# Antibody variants against a bacterial solute-binding protein family 5 domain-containing protein

Target sequence: MVRDGLVFKDEDGQVIFNQYSFCELVKHLLVELVGISYEEASQTVERSPLAAPVSNVMGVAVFSHDLPYYWAMFFYYGNGYWWEKGIPAQPEDMDAYEALEKKIMEEFDLKEPFEWE

Starting antibody Fv, with each chain numbered sequentially: VH: EVQLVQSGAEVKKPGSSVKVSCKASGYRFIASSFHWVRQAPGQGLEWIGEIIPVYDIGNYNQKFKDRATLTVDKSTSTAYMELSSLRSEDTAVYYCAREDYKIRGYKLLAIWGQGTLVTVSS VL: DIQMTQSPSSVSASVGDRVTITCKASQGIYKWFAWYQQKPGKSPKLLIYASNKLASGVPSRFSDSGSGTDFTLTISSLQPEDFATYFCQQTFYLPFTFGGGTKVEIK

All structures and changes in binding were predicted by computation, and none was measured.

## Heavy-chain Arg104Glu

With heavy-chain Arg104Glu in the candidate, the starting design was predicted to be by far the better binder, and it remained the parent. The arginine, in CDR-H3, had only brushed target Ser64, Asp66, Leu67 and Pro68. The glutamate variant could not be placed reliably on the target. Repulsion from nearby acidic residues, such as target Asp66 and Glu101, was a plausible cause.

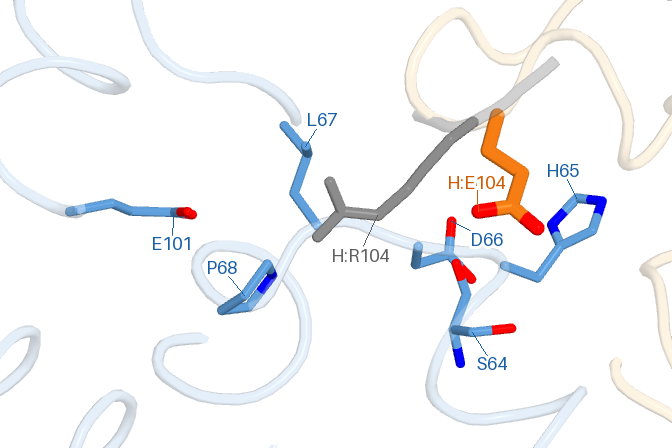
Heavy-chain Arg104Glu, with the old side chain in gray, the new in orange, and target residues, including Asp66, Leu67 and Glu101, in blue. Here and below, any dashes link polar atoms that lie close in one sampled model; the discussion ignores those that don't recur across predictions.

## Heavy-chain Lys107Val

With heavy-chain Lys107Val applied, predicted binding was maintained, and the parent was kept. The CDR-H3 lysine had formed a salt bridge with target Asp66, whereas valine merely grazed target Gln90. A new salt bridge between heavy-chain Arg104 and target Glu101 may have offset the loss.

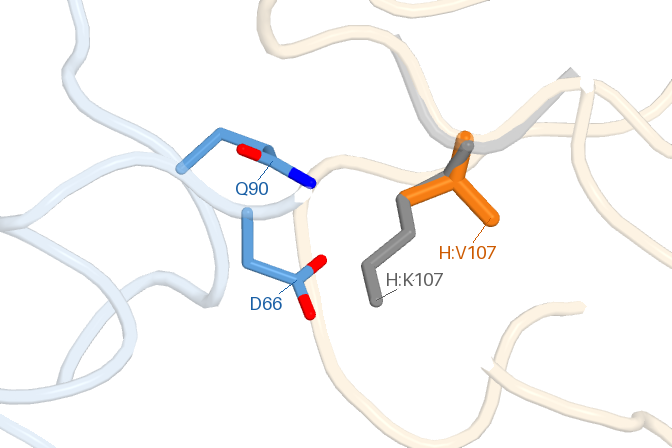
Heavy-chain Lys107Val, shown with target Asp66 and Gln90.

## Heavy-chain Phe29Leu + Ala31Val + Arg104Lys + light-chain Trp32Gln

Heavy-chain Phe29Leu + Ala31Val + Arg104Lys + light-chain Trp32Gln gave a candidate predicted to be on par with the parent, and it was set aside. In CDR-H1, position 29 made no steady target contact with either side chain, while position 31 exchanged a faint touch on target His65 for packing against target Trp116. Heavy-chain Lys104 kept the positive charge, hydrogen-bonded to the backbone of target Ser64 and lay against target Leu67.

In CDR-L1, glutamine gave up the tryptophan's packing on target Gln90, Pro91 and Met94 and its hydrogen bond to the Pro91 backbone. The antibody also shifted on the target. Gains and losses may have cancelled, but no individual effect could be separated.

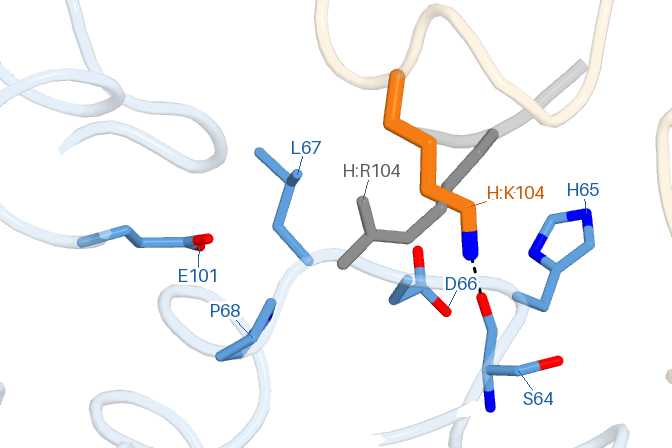
Heavy-chain Arg104Lys, shown with target Ser64 through Pro68 and Glu101.

## Heavy-chain Tyr55Trp

For heavy-chain Tyr55Trp, computed binding was essentially unchanged relative to the parent, which stayed in place. The CDR-H2 tyrosine had rested against target Trp71, and the larger indole also reached target Pro49, Phe63 and Phe75. The contacts did not explain why this broader packing brought no benefit.

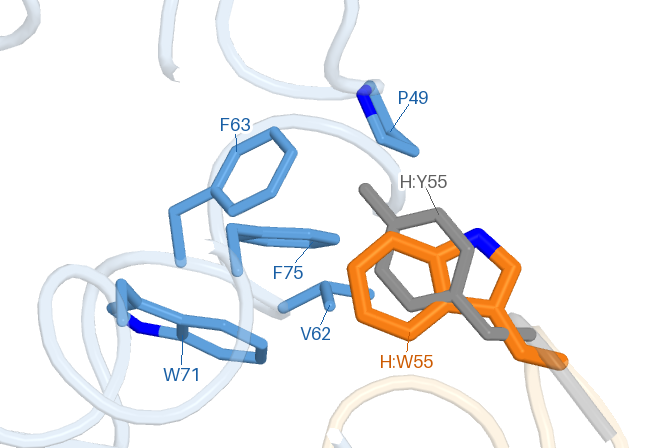
Heavy-chain Tyr55Trp, shown with target Pro49, Val62, Phe63, Trp71 and Phe75.

## Heavy-chain Ser33Asp

The heavy-chain Ser33Asp mutation enhanced predicted affinity, and this candidate became the parent. Serine at this CDR-H1 position had no lasting target contact, but aspartate lay against target His65 and hydrogen-bonded to it. A carboxylate is a good acceptor for an imidazole NH, which probably favored the pairing. The pose shifted as well: heavy-chain Val54 and Tyr55 closed onto the same histidine, and target Asp66 lost its salt bridge to heavy-chain Lys107 while gaining a hydrogen bond from heavy-chain Tyr55.

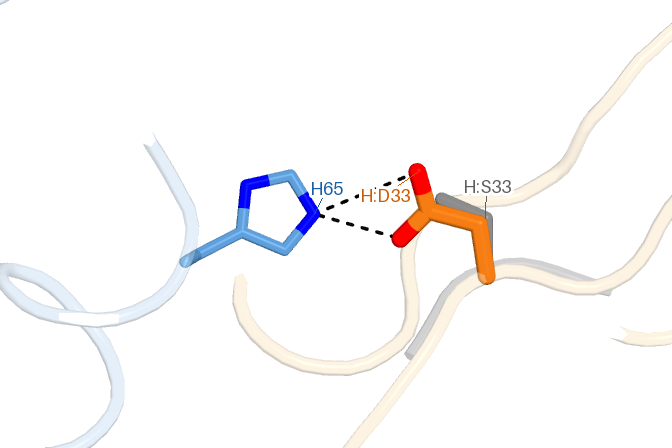
Heavy-chain Ser33Asp beside target His65, with the old binder superimposed on the new pose.

## Light-chain Phe92Thr

Set against light-chain Phe92Thr, the parent was expected to be the better binder and was retained. In the parent, this CDR-L3 phenylalanine packed against target Gln90 and Glu92, and its backbone hydrogen-bonded to that glutamine. Threonine held none of these contacts, and light-chain Tyr30, Trp32 and Thr91 also lost hydrogen bonds to the same target loop. The short, beta-branched side chain may have unsettled the light chain's fit there.

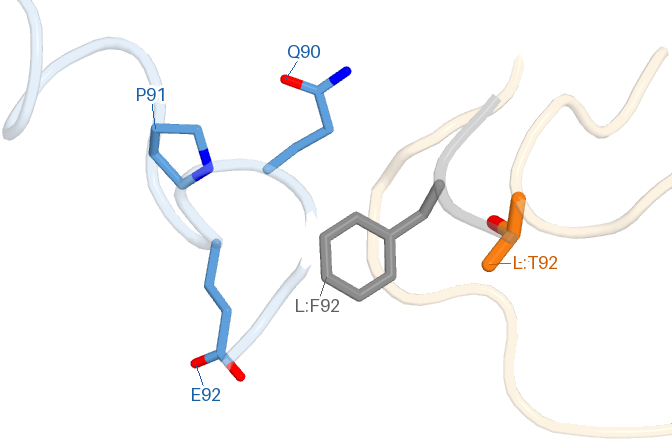
Light-chain Phe92Thr, shown with target Gln90, Pro91 and Glu92.

## Heavy-chain Ala31Leu

With heavy-chain Ala31Leu applied, modelled binding was enhanced, and the mutation was carried forward. Alanine had made no stable contact from CDR-H1, whereas leucine reached target Trp116. Covering an indole with an aliphatic side chain buries nonpolar surface, the likely source of the gain. Valine had reached the same residue earlier, but accompanying mutations obscured its effect.

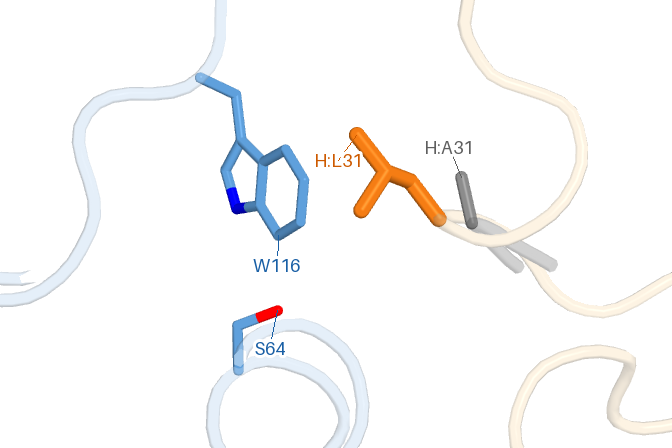
Heavy-chain Ala31Leu, shown with target Ser64 and Trp116.

## Heavy-chain Arg28Asp + Tyr55Met + Tyr106Phe + light-chain Trp32Tyr

Heavy-chain Arg28Asp + Tyr55Met + Tyr106Phe + light-chain Trp32Tyr made the candidate inferior to the parent in predicted binding, and it was dropped. In CDR-H1, Asp28 lost the arginine's salt bridge to target Asp10 and its packing against target Asp12 and Trp116. Heavy-chain Met55 only skimmed target Val62, His65 and Asp66, where tyrosine had supplied packing and hydrogen bonds.

The other mutations disturbed less. In CDR-H3, Phe106 still met target Met94. Light-chain Tyr32 lost that methionine but preserved the contacts with target Gln90 and Pro91. Heavy-chain positions 28 and 55 were therefore the likelier causes, although neither was isolated here.

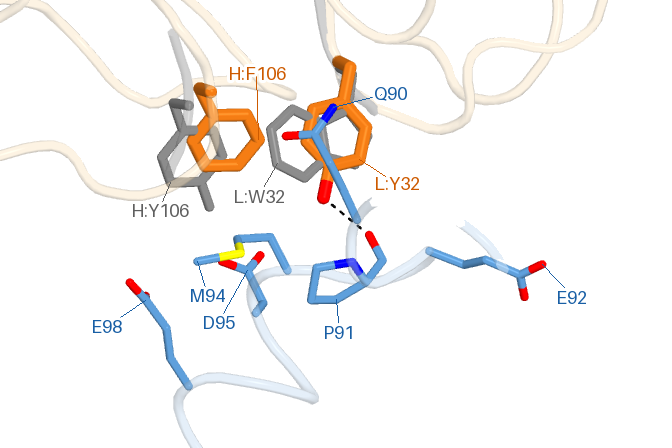
Light-chain Trp32Tyr + heavy-chain Tyr106Phe, shown with target residues including Gln90, Pro91 and Met94.

## Heavy-chain Ile30Leu + Tyr106Leu + light-chain Tyr30Phe + Trp32Val

For heavy-chain Ile30Leu + Tyr106Leu + light-chain Tyr30Phe + Trp32Val, the prediction was weakened binding, so the parent stood. Heavy-chain Leu30 and Leu106 preserved packing against target Met58 and Met94, respectively. In CDR-L1, Phe30 still lay against target Glu92 but lacked the hydroxyl that had hydrogen-bonded to it, and Val32 kept only a glancing contact with target Gln90. The backbones of light-chain Thr91 and Phe92 also lost their hydrogen bonds to that glutamine. A looser hold on this target loop probably accounted for the combined result.

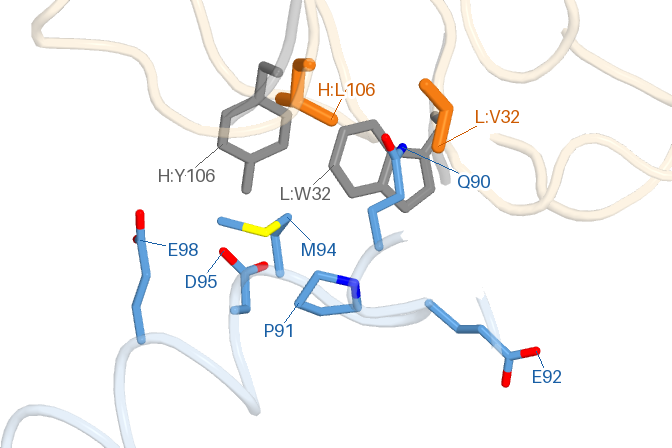
Light-chain Trp32Val + heavy-chain Tyr106Leu, shown with target residues including Gln90, Pro91, Glu92 and Met94.

## Heavy-chain Arg28Asn

The heavy-chain Arg28Asn mutation reduced predicted affinity and was not adopted. Asparagine stayed against target Asp12 and hydrogen-bonded to its backbone, but the salt bridge to target Asp10 and the packing against target Trp116 disappeared. This acidic patch appeared to prefer a long, positively charged side chain to a short, neutral one.

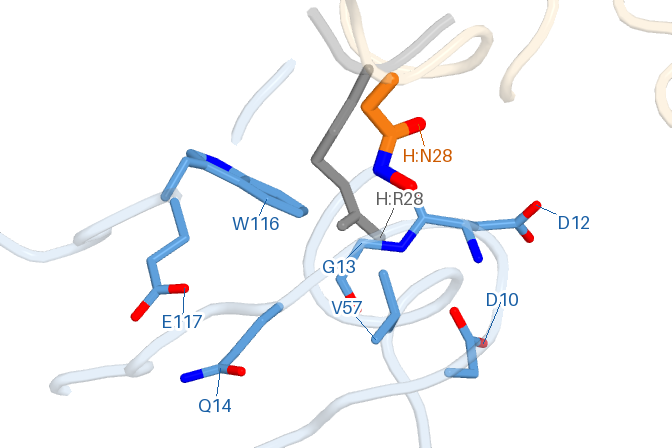
Heavy-chain Arg28Asn, shown with target residues including Asp10, Asp12 and Trp116.

## Light-chain Trp32Tyr

A candidate bearing light-chain Trp32Tyr alone was predicted to outperform the parent, and replaced it. Like tryptophan, tyrosine packed against target Gln90, Pro91 and Met94 and hydrogen-bonded to the proline's backbone. Light-chain Thr91 lost its backbone hydrogen bond to target Gln90, so the contacts offered no clear reason for the gain. Any benefit of this mutation had apparently been masked in the earlier combination.

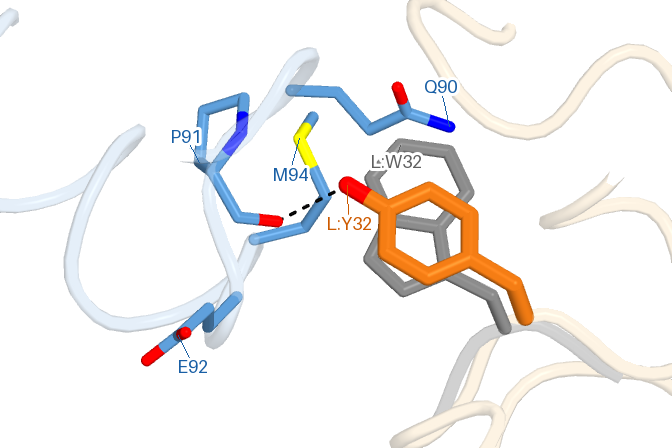
Light-chain Trp32Tyr, shown with target Gln90, Pro91, Glu92 and Met94.

## Heavy-chain Arg104Ser

With heavy-chain Arg104Ser applied, computed binding was reduced, and the arginine was kept. In this parent it lay against target Leu67 and formed salt bridges with Glu98 and Glu101 on a target helix. Serine made no persistent contact. Together with the heavy penalty for glutamate and the apparent tolerance of lysine in a combination, this suggested a need for reach and positive charge.

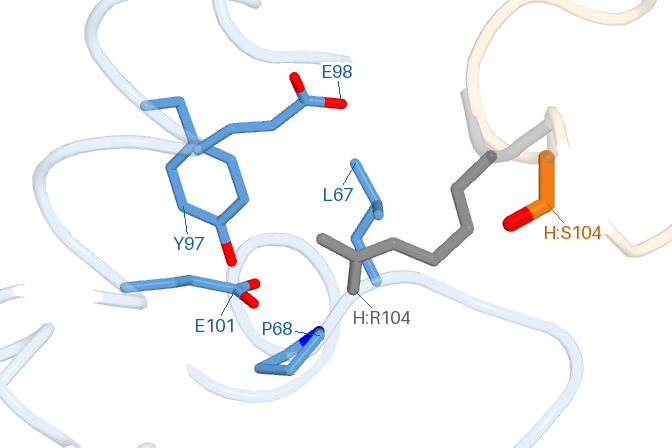
Heavy-chain Arg104Ser, shown with target residues including Leu67, Glu98 and Glu101.

## Light-chain Thr91Asp

In predicted binding, light-chain Thr91Asp left the candidate level with the parent, and it was not carried forward. By now this CDR-L3 threonine scarcely reached target Gln90, and aspartate found no steady partner. Light-chain Phe92 stopped packing against that glutamine, while heavy-chain Tyr55 gained a hydrogen bond to the backbone of target Val62. The mutated side chain seemed to contribute little.

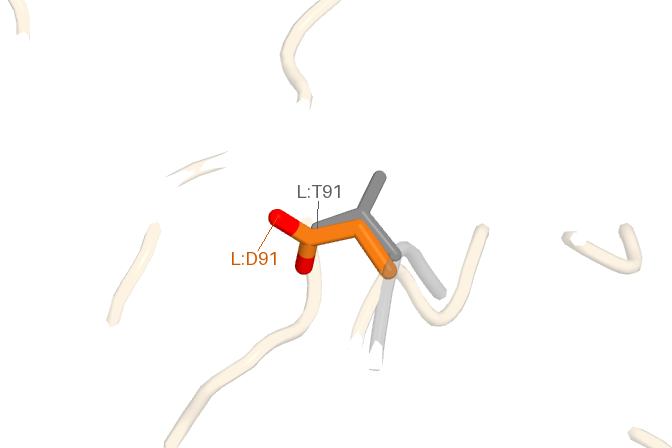
Light-chain Thr91Asp, with no target residue near enough to be drawn.

## Heavy-chain Ile57Gln + Tyr101Pro + light-chain Phe92Asn + Tyr93Glu

For heavy-chain Ile57Gln + Tyr101Pro + light-chain Phe92Asn + Tyr93Glu, predicted binding improved relative to the parent, and the whole set was adopted. Position 57 in CDR-H2 and position 93 in CDR-L3 had no steady target contact before or after, and Pro101 in CDR-H3 gave up only a marginal touch on target Trp116.

Light-chain Asn92 replaced the phenylalanine's packing against target Gln90 with hydrogen bonds from its backbone and side chain, while light-chain Tyr32 stopped packing against target Met94. Amides pair well because each can donate and accept, so the asparagine may have helped, but the gain could be assigned only to the set.

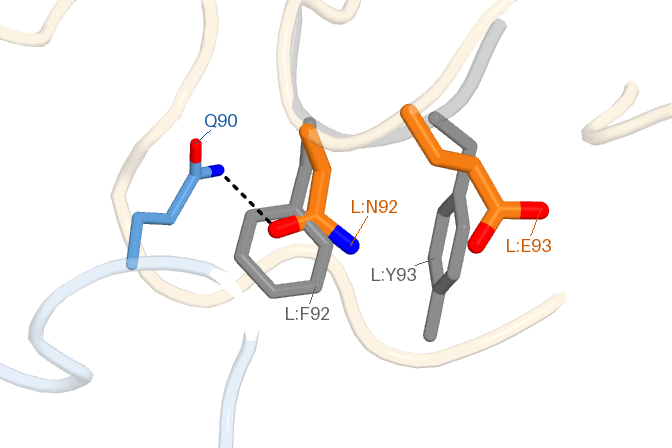
Light-chain Phe92Asn + Tyr93Glu, shown with target Gln90.

## Light-chain Asn92Tyr

The light-chain Asn92Tyr mutation was neutral with respect to predicted affinity, and asparagine was retained. Tyrosine kept the backbone hydrogen bond to target Gln90 and exchanged the side-chain bond for packing, while light-chain Tyr32 lost its packing against target Pro91. A ring and an amide appeared to serve about equally well here.

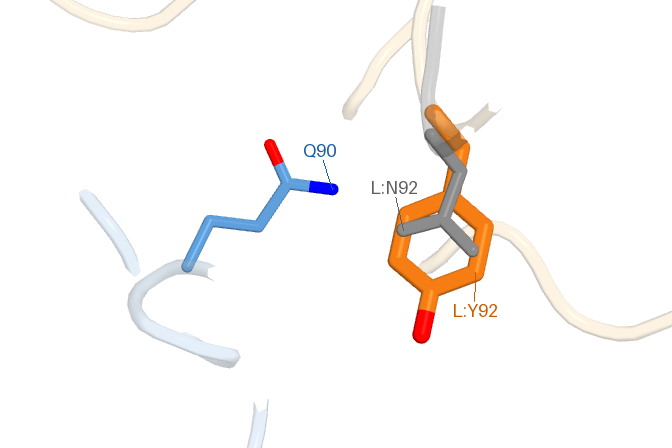
Light-chain Asn92Tyr, shown with target Gln90.

## Heavy-chain Ala31Leu + Ser33Asp + Ile57Gln + Tyr101Pro + light-chain Trp32Tyr + Phe92Asn + Tyr93Glu

The best design overall carried these mutations. It was predicted to bind far better than the starting antibody, and its interface was modelled with confidence.

Final sequence: VH: EVQLVQSGAEVKKPGSSVKVSCKASGYRFILSDFHWVRQAPGQGLEWIGEIIPVYDQGNYNQKFKDRATLTVDKSTSTAYMELSSLRSEDTAVYYCAREDPKIRGYKLLAIWGQGTLVTVSS VL: DIQMTQSPSSVSASVGDRVTITCKASQGIYKYFAWYQQKPGKSPKLLIYASNKLASGVPSRFSDSGSGTDFTLTISSLQPEDFATYFCQQTNELPFTFGGGTKVEIK

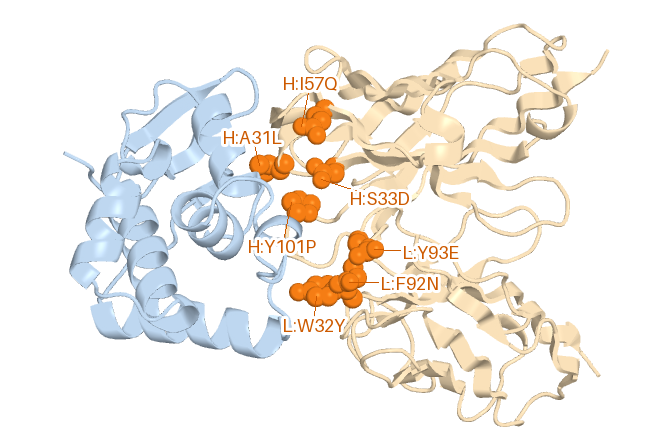
The whole final complex, with the target in pale blue, the binder in pale orange and the side chains that differ from the start as orange spheres.

On the heavy chain, the predictions favored long, positive side chains facing the target's acidic patches: Arg28 at target Asp10, and Arg104 at target Glu98 and Glu101. They also favored a hydrophobic leucine at position 31 against target Trp116, and a hydrogen-bonding aspartate at position 33 against target His65. Heavy-chain Ile52, Val54 and Tyr55 surrounded that histidine, while heavy-chain Ile30 and Tyr106 covered target Met58 and Met94, although no single mutation established the value of this packing.

On the light chain, the predictions favored a close hold on the target loop from Gln90 to Glu92, with tyrosine at light-chain position 32 and an amide or aromatic side chain at light-chain position 92. Light-chain Tyr30 added a hydrogen bond to target Glu92, and light-chain Lys53, which was never varied, formed a salt bridge with target Asp95.

The predictions disfavored removing or reversing the charge at heavy-chain positions 28 and 104, and placing threonine at light-chain position 92. Less certainly, they argued against losing the light-chain Tyr30 hydroxyl together with the ring at light-chain position 32. Extra aromatic bulk at heavy-chain position 55 brought no predicted gain.